# Reading a minibinder's interface with an acetyltransferase

The target is ribosomal protein S18-alanine N-acetyltransferase from Armatimonadota. Its site spans several strands and the neighbouring helices and loops.

Target sequence: MNSIIEPLSIEPMLPSDLAAVLNIDRLCYTSPWFSGVYETELSNRSASYFVARQKEMVAGYAGLWVIREQANLTTLAVHPSYQKRKIGERLLITVLEEAHYRGANHMTLEVRENNRAAQNLYRKYGFQETATRRKYYVDNGENAVVMWAEDLRSPQFQHWIAQQKQALEELYRRARTE

Starting 78-residue minibinder: MKKKKKKKDSKNERISKKFAENLPLVIEELYPILMARGGKVDTEEVKKLFKKFKEAKKNNDFMEIIDVFLELIAAFRR

Backbone model:
């Protein structure tokens, strides 16, 4: 069992990552973006995109927009073969850190009503349900749950985020030495 | 309309209003960004959504303001 024993890196998404990102996009979403969309997003000054790597392979990615004090998680996906290694959680921490760095105090996201694992992860990080958008996802007509986190600037929240990040980094570090 | 609310629904309603109170300035700044992208965004849809926003803001329709914000974000993905 080789669970999460591999080192993990998080880096800004580059154009050279797009083939791997598009592959994951198609595996995780039924309405994937074209490469042109990602190319536009990589030059979008209001946006930031990141990739997670293990063994030089893109294992997942995430992105956000920040406008004034409002952030929106635009995408977060982990390749099916790399799931259950806490990579989604590590990417979410990076997105929350970037939102804070850019001055955001609030973040929103949309998630499939039936994606309970993602919803539980978001609740762990302070997101609360605020609305349901009926038939939001065009592929199958699934509802979206809208979730919102506030007070991202609070010292208590930032300290808690830092503790979670440290715990994850120690987990990946210990796996490398063993 | 008159939908019966439960205690959990009351908490979520309060969160939704607080969420919506921050959005008008964000929507006003997001609009020109989307309009400047031209052919990569359906600008007629974005204009229609902004008109809905202005009406929702006038009517203090918090759920509609949230809906417009989310549709503006989604317009980019098309």
């Amino acid at each position: 069992m080789n669970s999460i024993i591999e080192p993990l890196s998080i880096e800004p998404m580059l154009p050279s990552d797009l083939a791997a990102v598009l592959n994951i996009d198609r595996l995780c979403y039924t309405s994937p973006w074209f490469s042109g969309v990602y190319e536009t997003e990589l030059s979008n000054r209001s946006a930031s995109y990141f990739v997670a790597r293990q063994k030089e392979m893109v294992a997942g990615y995430a992105g956000l927009w920040v406008i004034r004090e409002q952030a929106n998680l635009t995408t977060l996906a982990v390749h099916p073969s790399y799931q259950k290694r806490k990579i989604g959680e590590r990417l979410l921490i990076t997105v929350l850190e970037e939102a804070h760095y850019r001055g955001a105090n609030h973040m929103t996201l949309e998630v499939r009503e039936n994606n309970r694992a993602a919803q539980n992860l978001y609740r762990k990080y302070g997101f609360q349900e605020t609305a349901t958008r009926r038939k939001y996802y065009v592929d199958n007509g699934e509802n979206a749950v809208v979730m919102w986190a506030e007070d991202l600037r609070s010292p208590q929240f930032q300290h808690w985020i830092a503790q979670q990040k440290q715990a994850l980094e120690e987990l990946y570090r210990r796996a490398r030495t063993e | 309309m008159k939908k019966k609310k439960k205690k959990k629904d009351s908490k979520n309603e309060r969160i939704s209003k607080k969420f919506a109170e921050n959005l008008p300035l964000v929507i006003e700044e997001l609009y020109p960004i989307l309009m400047a992208r031209g052919g990569k965004v359906d600008t007629e849809e974005v204009k229609k959504l902004f008109k809905k926003f202005k009406e929702a803001k006038k009517n203090n329709d918090f759920m509609e303001i949230i809906d417009v914000f989310l549709e503006l974000i989604a317009a980019f993905r098309r």

All structures and binding outcomes here are computational estimates, and none has been measured. Each mutant is built on and compared with the baseline, the best design so far. Replacements are always in the binder, and the residues they contact are the target's.

## The central loop and flanking helices

Binder Glu29 forms a salt bridge with target Arg68, Arg37 touches Thr40, and Phe76 rests on Trp33, Glu41 and Trp65. Would E29R, R37Y and F76R help or hurt the interaction?

Prediction: Hurt, badly. No reliable pose emerges. Charge repulsion at 29 and a charge among tryptophans at 76 are both plausible causes.

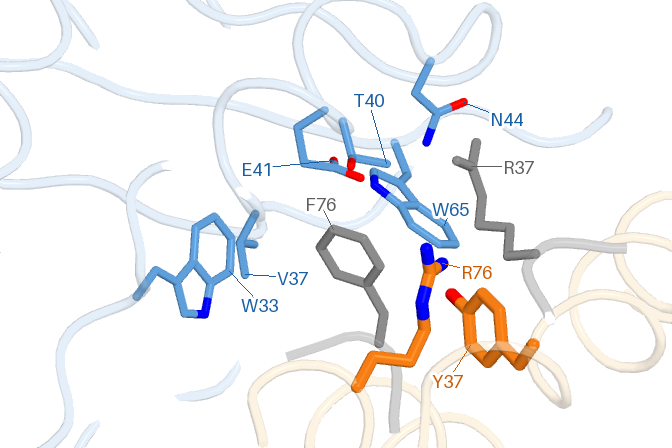
F76R and R37Y on the earlier pose near target Trp33, Thr40 and Trp65, with old side chains gray, new ones orange and target residues blue. Here and below, any dashes link polar atoms that lie close in one sampled model; a bond that most other predictions lack is treated as absent in the text.

Binder Lys40 hydrogen-bonds to target Thr40, while Phe69 grazes Gln70, Asn72 and Thr108. With K40L and F69L, is the binder expected to hold on as well?

Prediction: No, less well. The model cannot place it with confidence, so contacts offer no explanation.

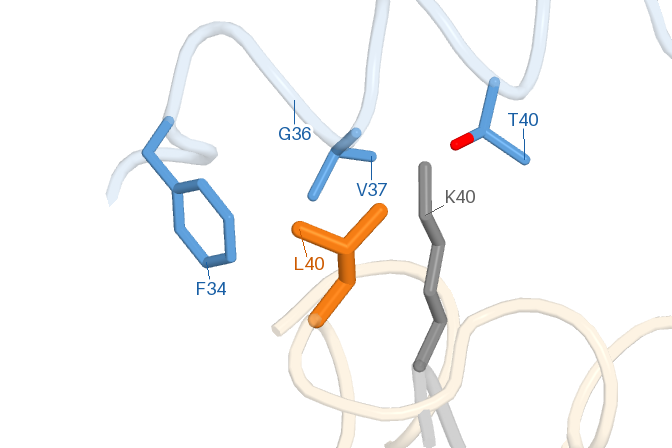
K40L beside target Phe34, Gly36, Val37 and Thr40.

Binder Asn22 touches target His106, Arg37 touches Thr40, and Phe76 meets Trp33, Glu41 and Trp65. Would N22G, R37K and F76I likely compromise the hold?

Prediction: Unlikely; it probably stays about the same. Gly22 loses contact, Lys37 only brushes the target, and Ile76 keeps Trp65. A smaller hydrophobic residue seems adequate at 76. The baseline stands.

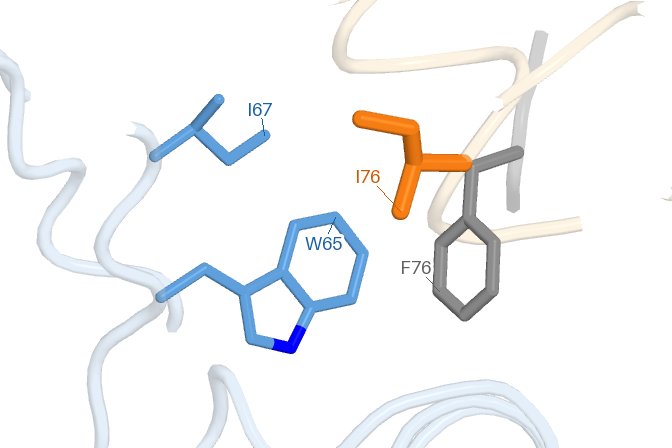
F76I near target Trp65 and Ile67, with the old binder overlaid on the new pose.

Binder Phe19 lies against target Thr108 and Trp148, and Glu71 pairs with Arg133. Do F19R and E71D enhance predicted binding?

Prediction: Yes, and this becomes the baseline. Arg19 keeps Trp148 and adds a salt bridge to Glu150, while Asp71 still pairs with Arg133. Arginine may suit an aromatic ring bordered by an acid, though neither replacement is tested alone.

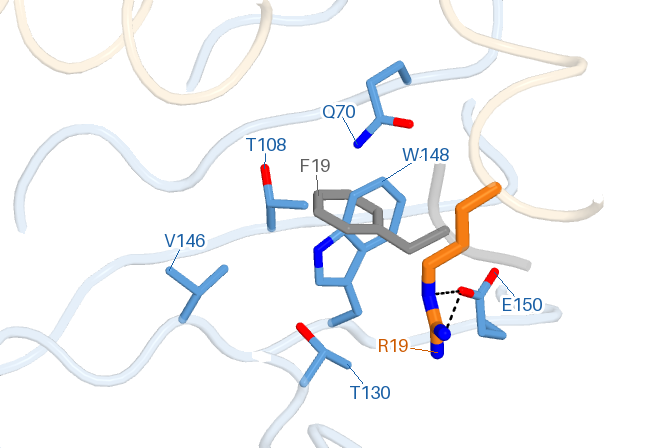
F19R near target Thr108, Trp148 and Glu150.

Binder Lys40 now leans on target Phe34 and Val37. Would K40V help or hurt?

Prediction: Help, so it is carried forward. Val40 keeps both partners and adds Gly36 and Thr40. Its compact shape probably suits this patch. Hydrophobicity alone may not suffice, since the earlier leucine mutant, which also carried F69L, fared worse.

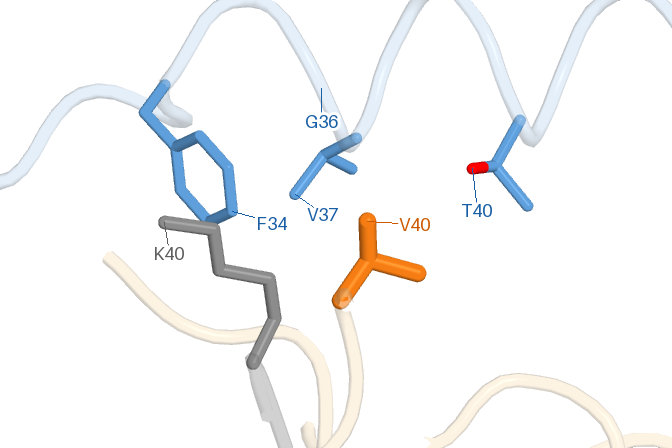
K40V beside target Phe34, Gly36, Val37 and Thr40.

## The strand surface and its edges

Binder Leu23 touches target Gln70, Asp67 skims Arg133, and Ile73 meets Asn72. With L23I, D67E and I73Y, is the modelled hold as good?

Prediction: No, it weakens. Ile23 adds Trp148, Glu67 still skims Arg133, and Tyr73 adds Trp65, but the pose shifts and Val40 leaves Thr40. The bulky tyrosine may be displacing the binder.

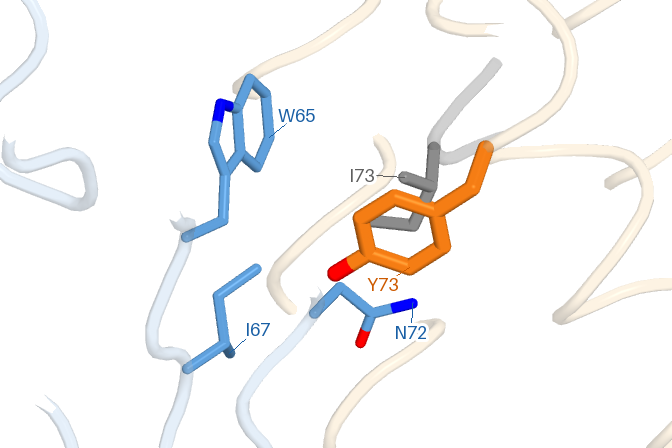
I73Y near target Trp65, Ile67 and Asn72.

Binder Leu30 covers target Trp65 and Ile67, Ala74 grazes Tyr136, and Arg78 brushes Ser31, Pro32 and Trp33. Would L30K, A74V and R78E likely compromise the hold?

Prediction: Yes, severely, leaving no dependable pose. Lysine may put a charge on a hydrophobic patch, and Glu78 could repel target Asp25.

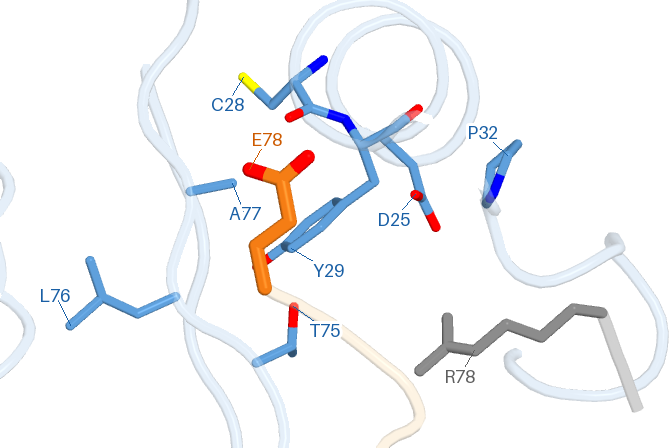
R78E on the earlier pose, near target Asp25, Tyr29 and Pro32.

Binder Phe69 rests on target Gln70. Does F69Y enhance predicted binding?

Prediction: No, it is essentially unaltered, and the baseline stays. Tyr69 keeps Gln70, and its added hydroxyl apparently finds no partner.

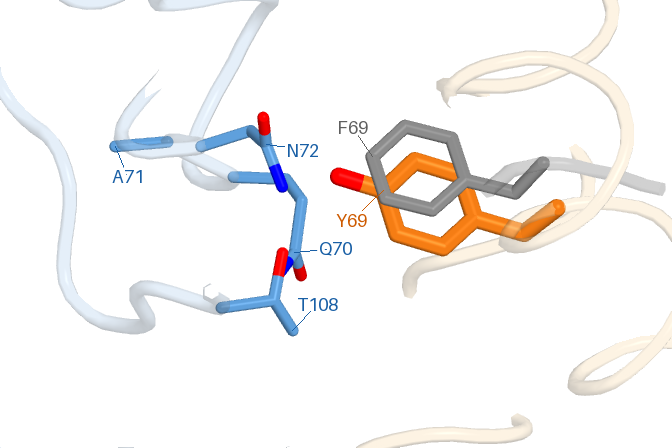
F69Y near target Gln70, Asn72 and Thr108.

Binder Phe69 touches target Gln70, and Ile73 touches Asn72. Would F69Y with I73M help or hurt?

Prediction: Help, and both join the baseline. Tyr69 keeps Gln70, while Met73 spans Asn72 and Trp65. Since F69Y alone is neutral, methionine probably supplies the gain. Tyr73 reached the same partners, so methionine's flexibility may matter more than reach.

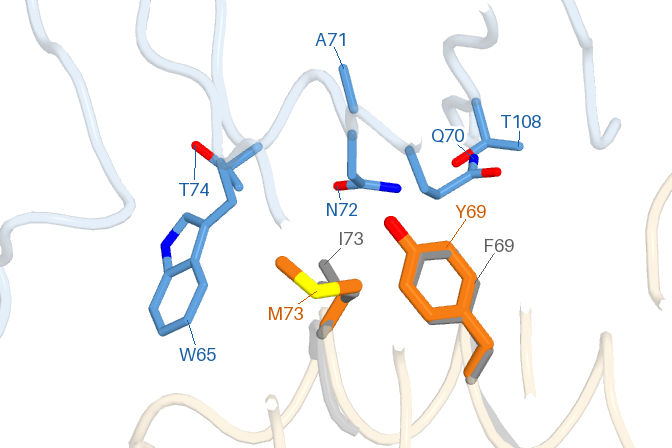
I73M and F69Y near target Trp65, Gln70 and Asn72.

Binder Leu25 meets target Arg68, Leu70 lies on Arg133 and Val146, and Asp71 pairs with Arg133. With L25Y, L70R and D71K, is the binder expected to hold on as well?

Prediction: No, far less well, with no trustworthy pose. Two new positive charges beside Arg133 probably replace attraction with repulsion.

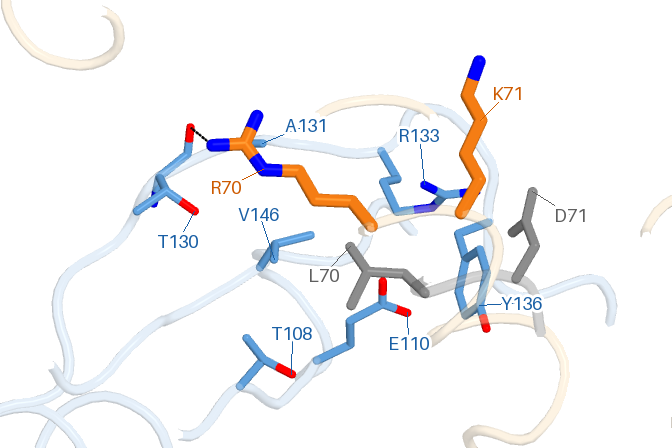
L70R and D71K near target Glu110, Arg133 and Val146.

Binder Leu34 lightly touches target Trp65. Would L34R likely compromise the hold?

Prediction: Yes, probably. Arg34 packs against Trp65 and binder residues 69 and 70 gain Thr108, but Val40 loses Phe34 and Gly36. The long, charged side chain may unsettle the adjoining binder loop.

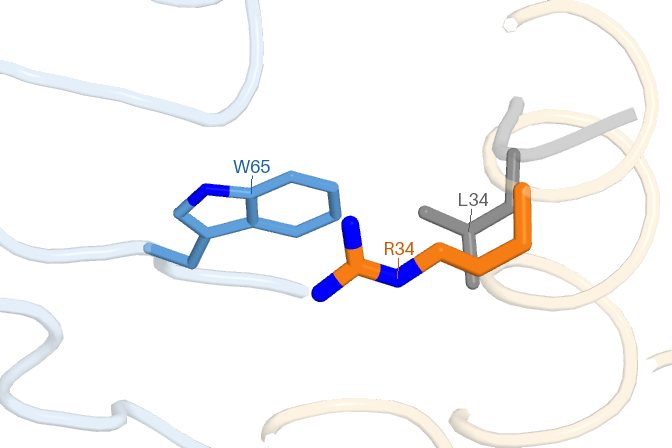
L34R beside target Trp65.

## The rim and the binder's tail

Binder Asn22 skims target Glu69, Gln70 and His106, Gly39 skims Phe34, and Arg77 makes a backbone hydrogen bond with Phe34. Do N22R, G39N and R77S enhance predicted binding?

Prediction: Yes, and all three enter the baseline. Arg22 hydrogen-bonds to His106 and pairs with Glu150. Asn39 hydrogen-bonds to Thr40, and Ser77 to Asn72, Glu110 and, through a backbone bond, Tyr136. Binder Arg78 also gains a salt bridge to Asp25. These polar matches probably drive the gain, though their shares cannot be separated.

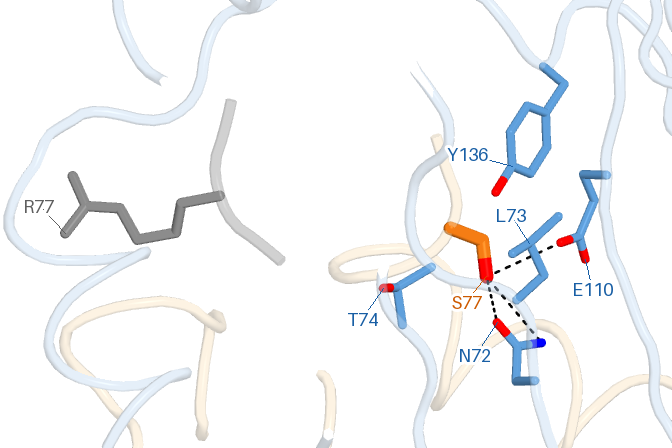
R77S near target Asn72, Glu110 and Tyr136, with the old binder overlaid on the new pose.

Binder Arg22 engages target His106 and Glu150, Asp67 skims Arg133, and Ala74 touches Tyr136. Would R22P, D67G and A74V help or hurt?

Prediction: Hurt, greatly. Gly67 and Val74 keep their neighbours, but Pro22 loses the hydrogen bond and salt bridge. Because the earlier Gly22 mutant was tolerated, helix disruption may also contribute: proline breaks helices, and Gly67 could loosen a second one.

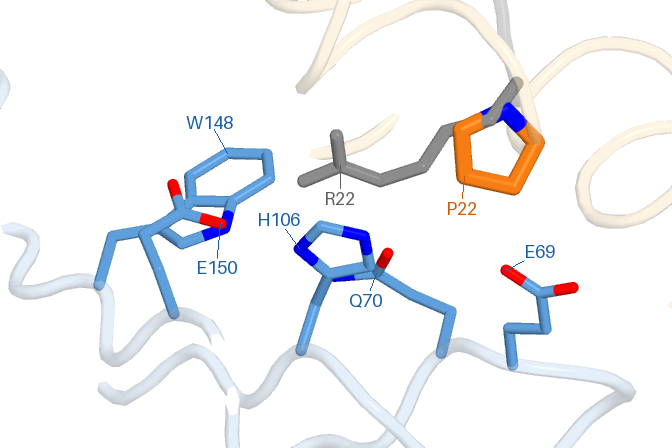
R22P near target His106, Trp148 and Glu150.

Binder Phe76 touches target Trp33, Glu41, Trp65 and Thr74. Arg78 pairs with Asp25, lies along Tyr29, Trp33, Thr74 and Thr75, and hydrogen-bonds to the Ser31 and Thr74 backbones. With F76V and R78K, is the modelled hold as good?

Prediction: Yes, about as good, so the baseline stays. Val76 keeps only Trp65, while Lys78 preserves nearly all of arginine's contacts, probably because it is also long and positive.

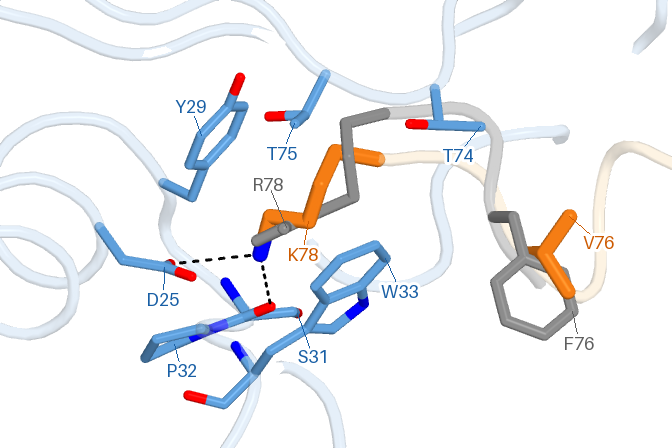
R78K and F76V near target Asp25, Tyr29 and Trp33.

Binder Glu55 has no lasting target contact, while Phe76 and Arg78 sit as just described. Would E55K, F76V and R78K likely compromise the hold?

Prediction: Unlikely; it probably stays much the same. Val76 and Lys78 repeat their contacts, and Lys55 makes none, which likely explains its lack of effect. The baseline is retained.

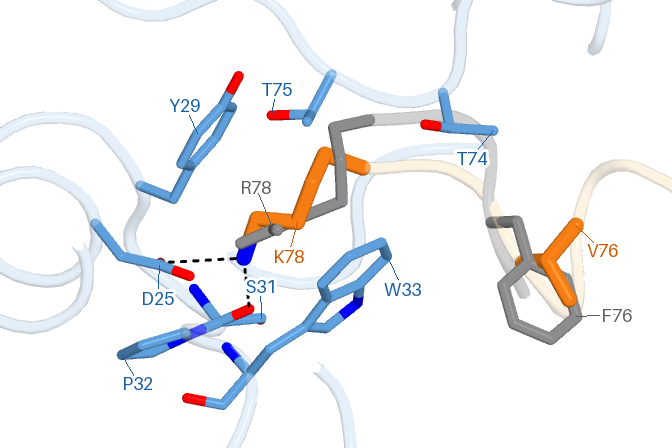
R78K and F76V near target Asp25, Trp33 and Thr75.

Binder Arg78 pairs with target Asp25 and lies beside Tyr29 and Thr74. Does R78K alone enhance predicted binding?

Prediction: No, it reduces it. Lys78 keeps the salt bridge, but neither it nor Phe76 packs against Thr74 any longer. The contacts do not clearly explain why lysine is tolerated alongside Val76.

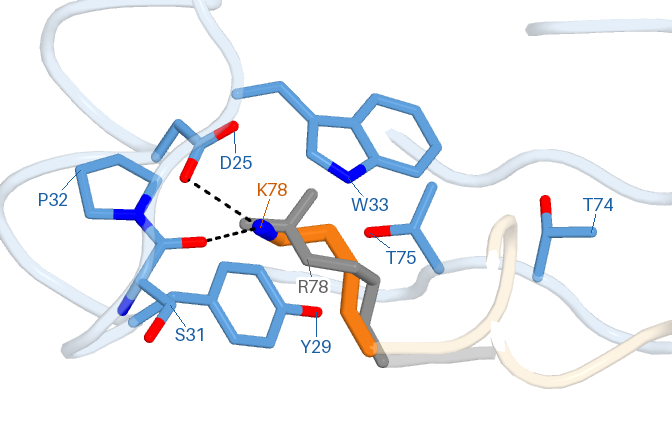
R78K near target Asp25, Tyr29 and Thr74.

Binder Val26 nestles against target Ile67, Arg68 and Gln70, Arg37 touches Thr40 and Asn44, and Leu70 touches Val146. Would V26D, R37Y and L70W help or hurt?

Prediction: Hurt, substantially. Tyr37 hydrogen-bonds to Glu41 and Asn44, and Trp70 adds Glu110, Arg133 and Tyr136. However, Asp26 keeps only a backbone hydrogen bond with Gln70, Arg19 leaves Trp148 and Glu150, and Arg22 loses its His106 bond. A charge at 26 or bulk at 70 may dislodge the first helix.

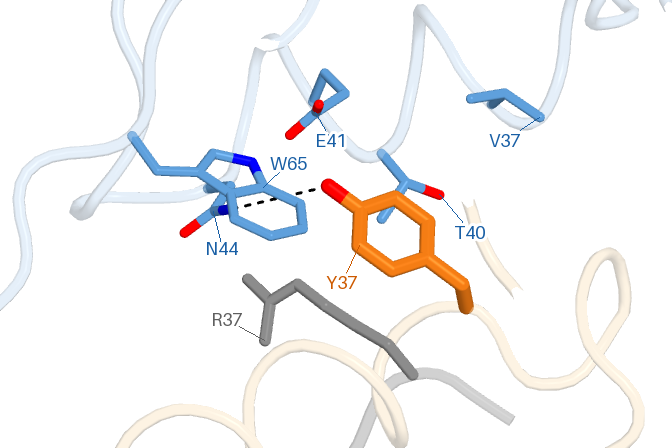
R37Y near target Thr40, Glu41 and Asn44.

## What the target favors

The best design carries F19R, N22R, G39N, K40V, F69Y, E71D, I73M and R77S. It is predicted to bind far better than the start, with a confidently modelled interface.

Final sequence: MKKKKKKKDSKNERISKKRAERLPLVIEELYPILMARGNVVDTEEVKKLFKKFKEAKKNNDFMEIIDVYLDLMAAFSR

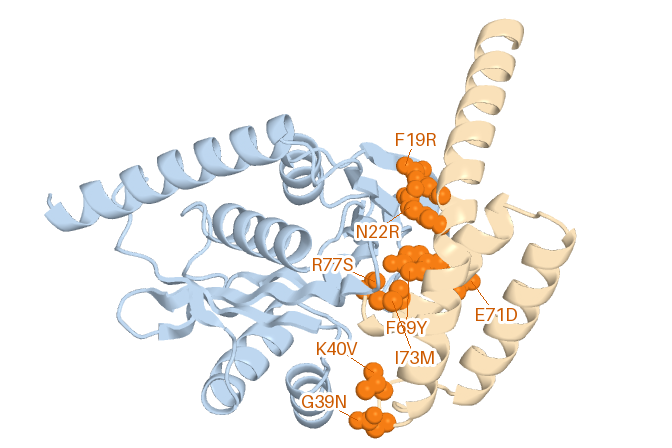
The final complex, target pale blue and binder pale orange, with side chains that differ from the start as orange spheres.

The predictions favor hydrophobic cover over target Trp65 and Ile67, supplied by binder Val26, Leu30, Ile33, Leu34, Met73 and Phe76. Position 76 appears to tolerate smaller hydrophobic residues, and compact valine suits position 40 near target Val37.

Around that core, they favor matched charges: binder arginines at 19 and 22 for target Glu150, an acid at 71 for Arg133, and arginine at 78 for Asp25. Short polar residues at 39 and 77 provide hydrogen bonds.

They disfavor charges on the hydrophobic patch, like charges facing each other, proline in the first helix, and bulkier rings at 70 or 73. Most of these cautions are inferred from combined replacements.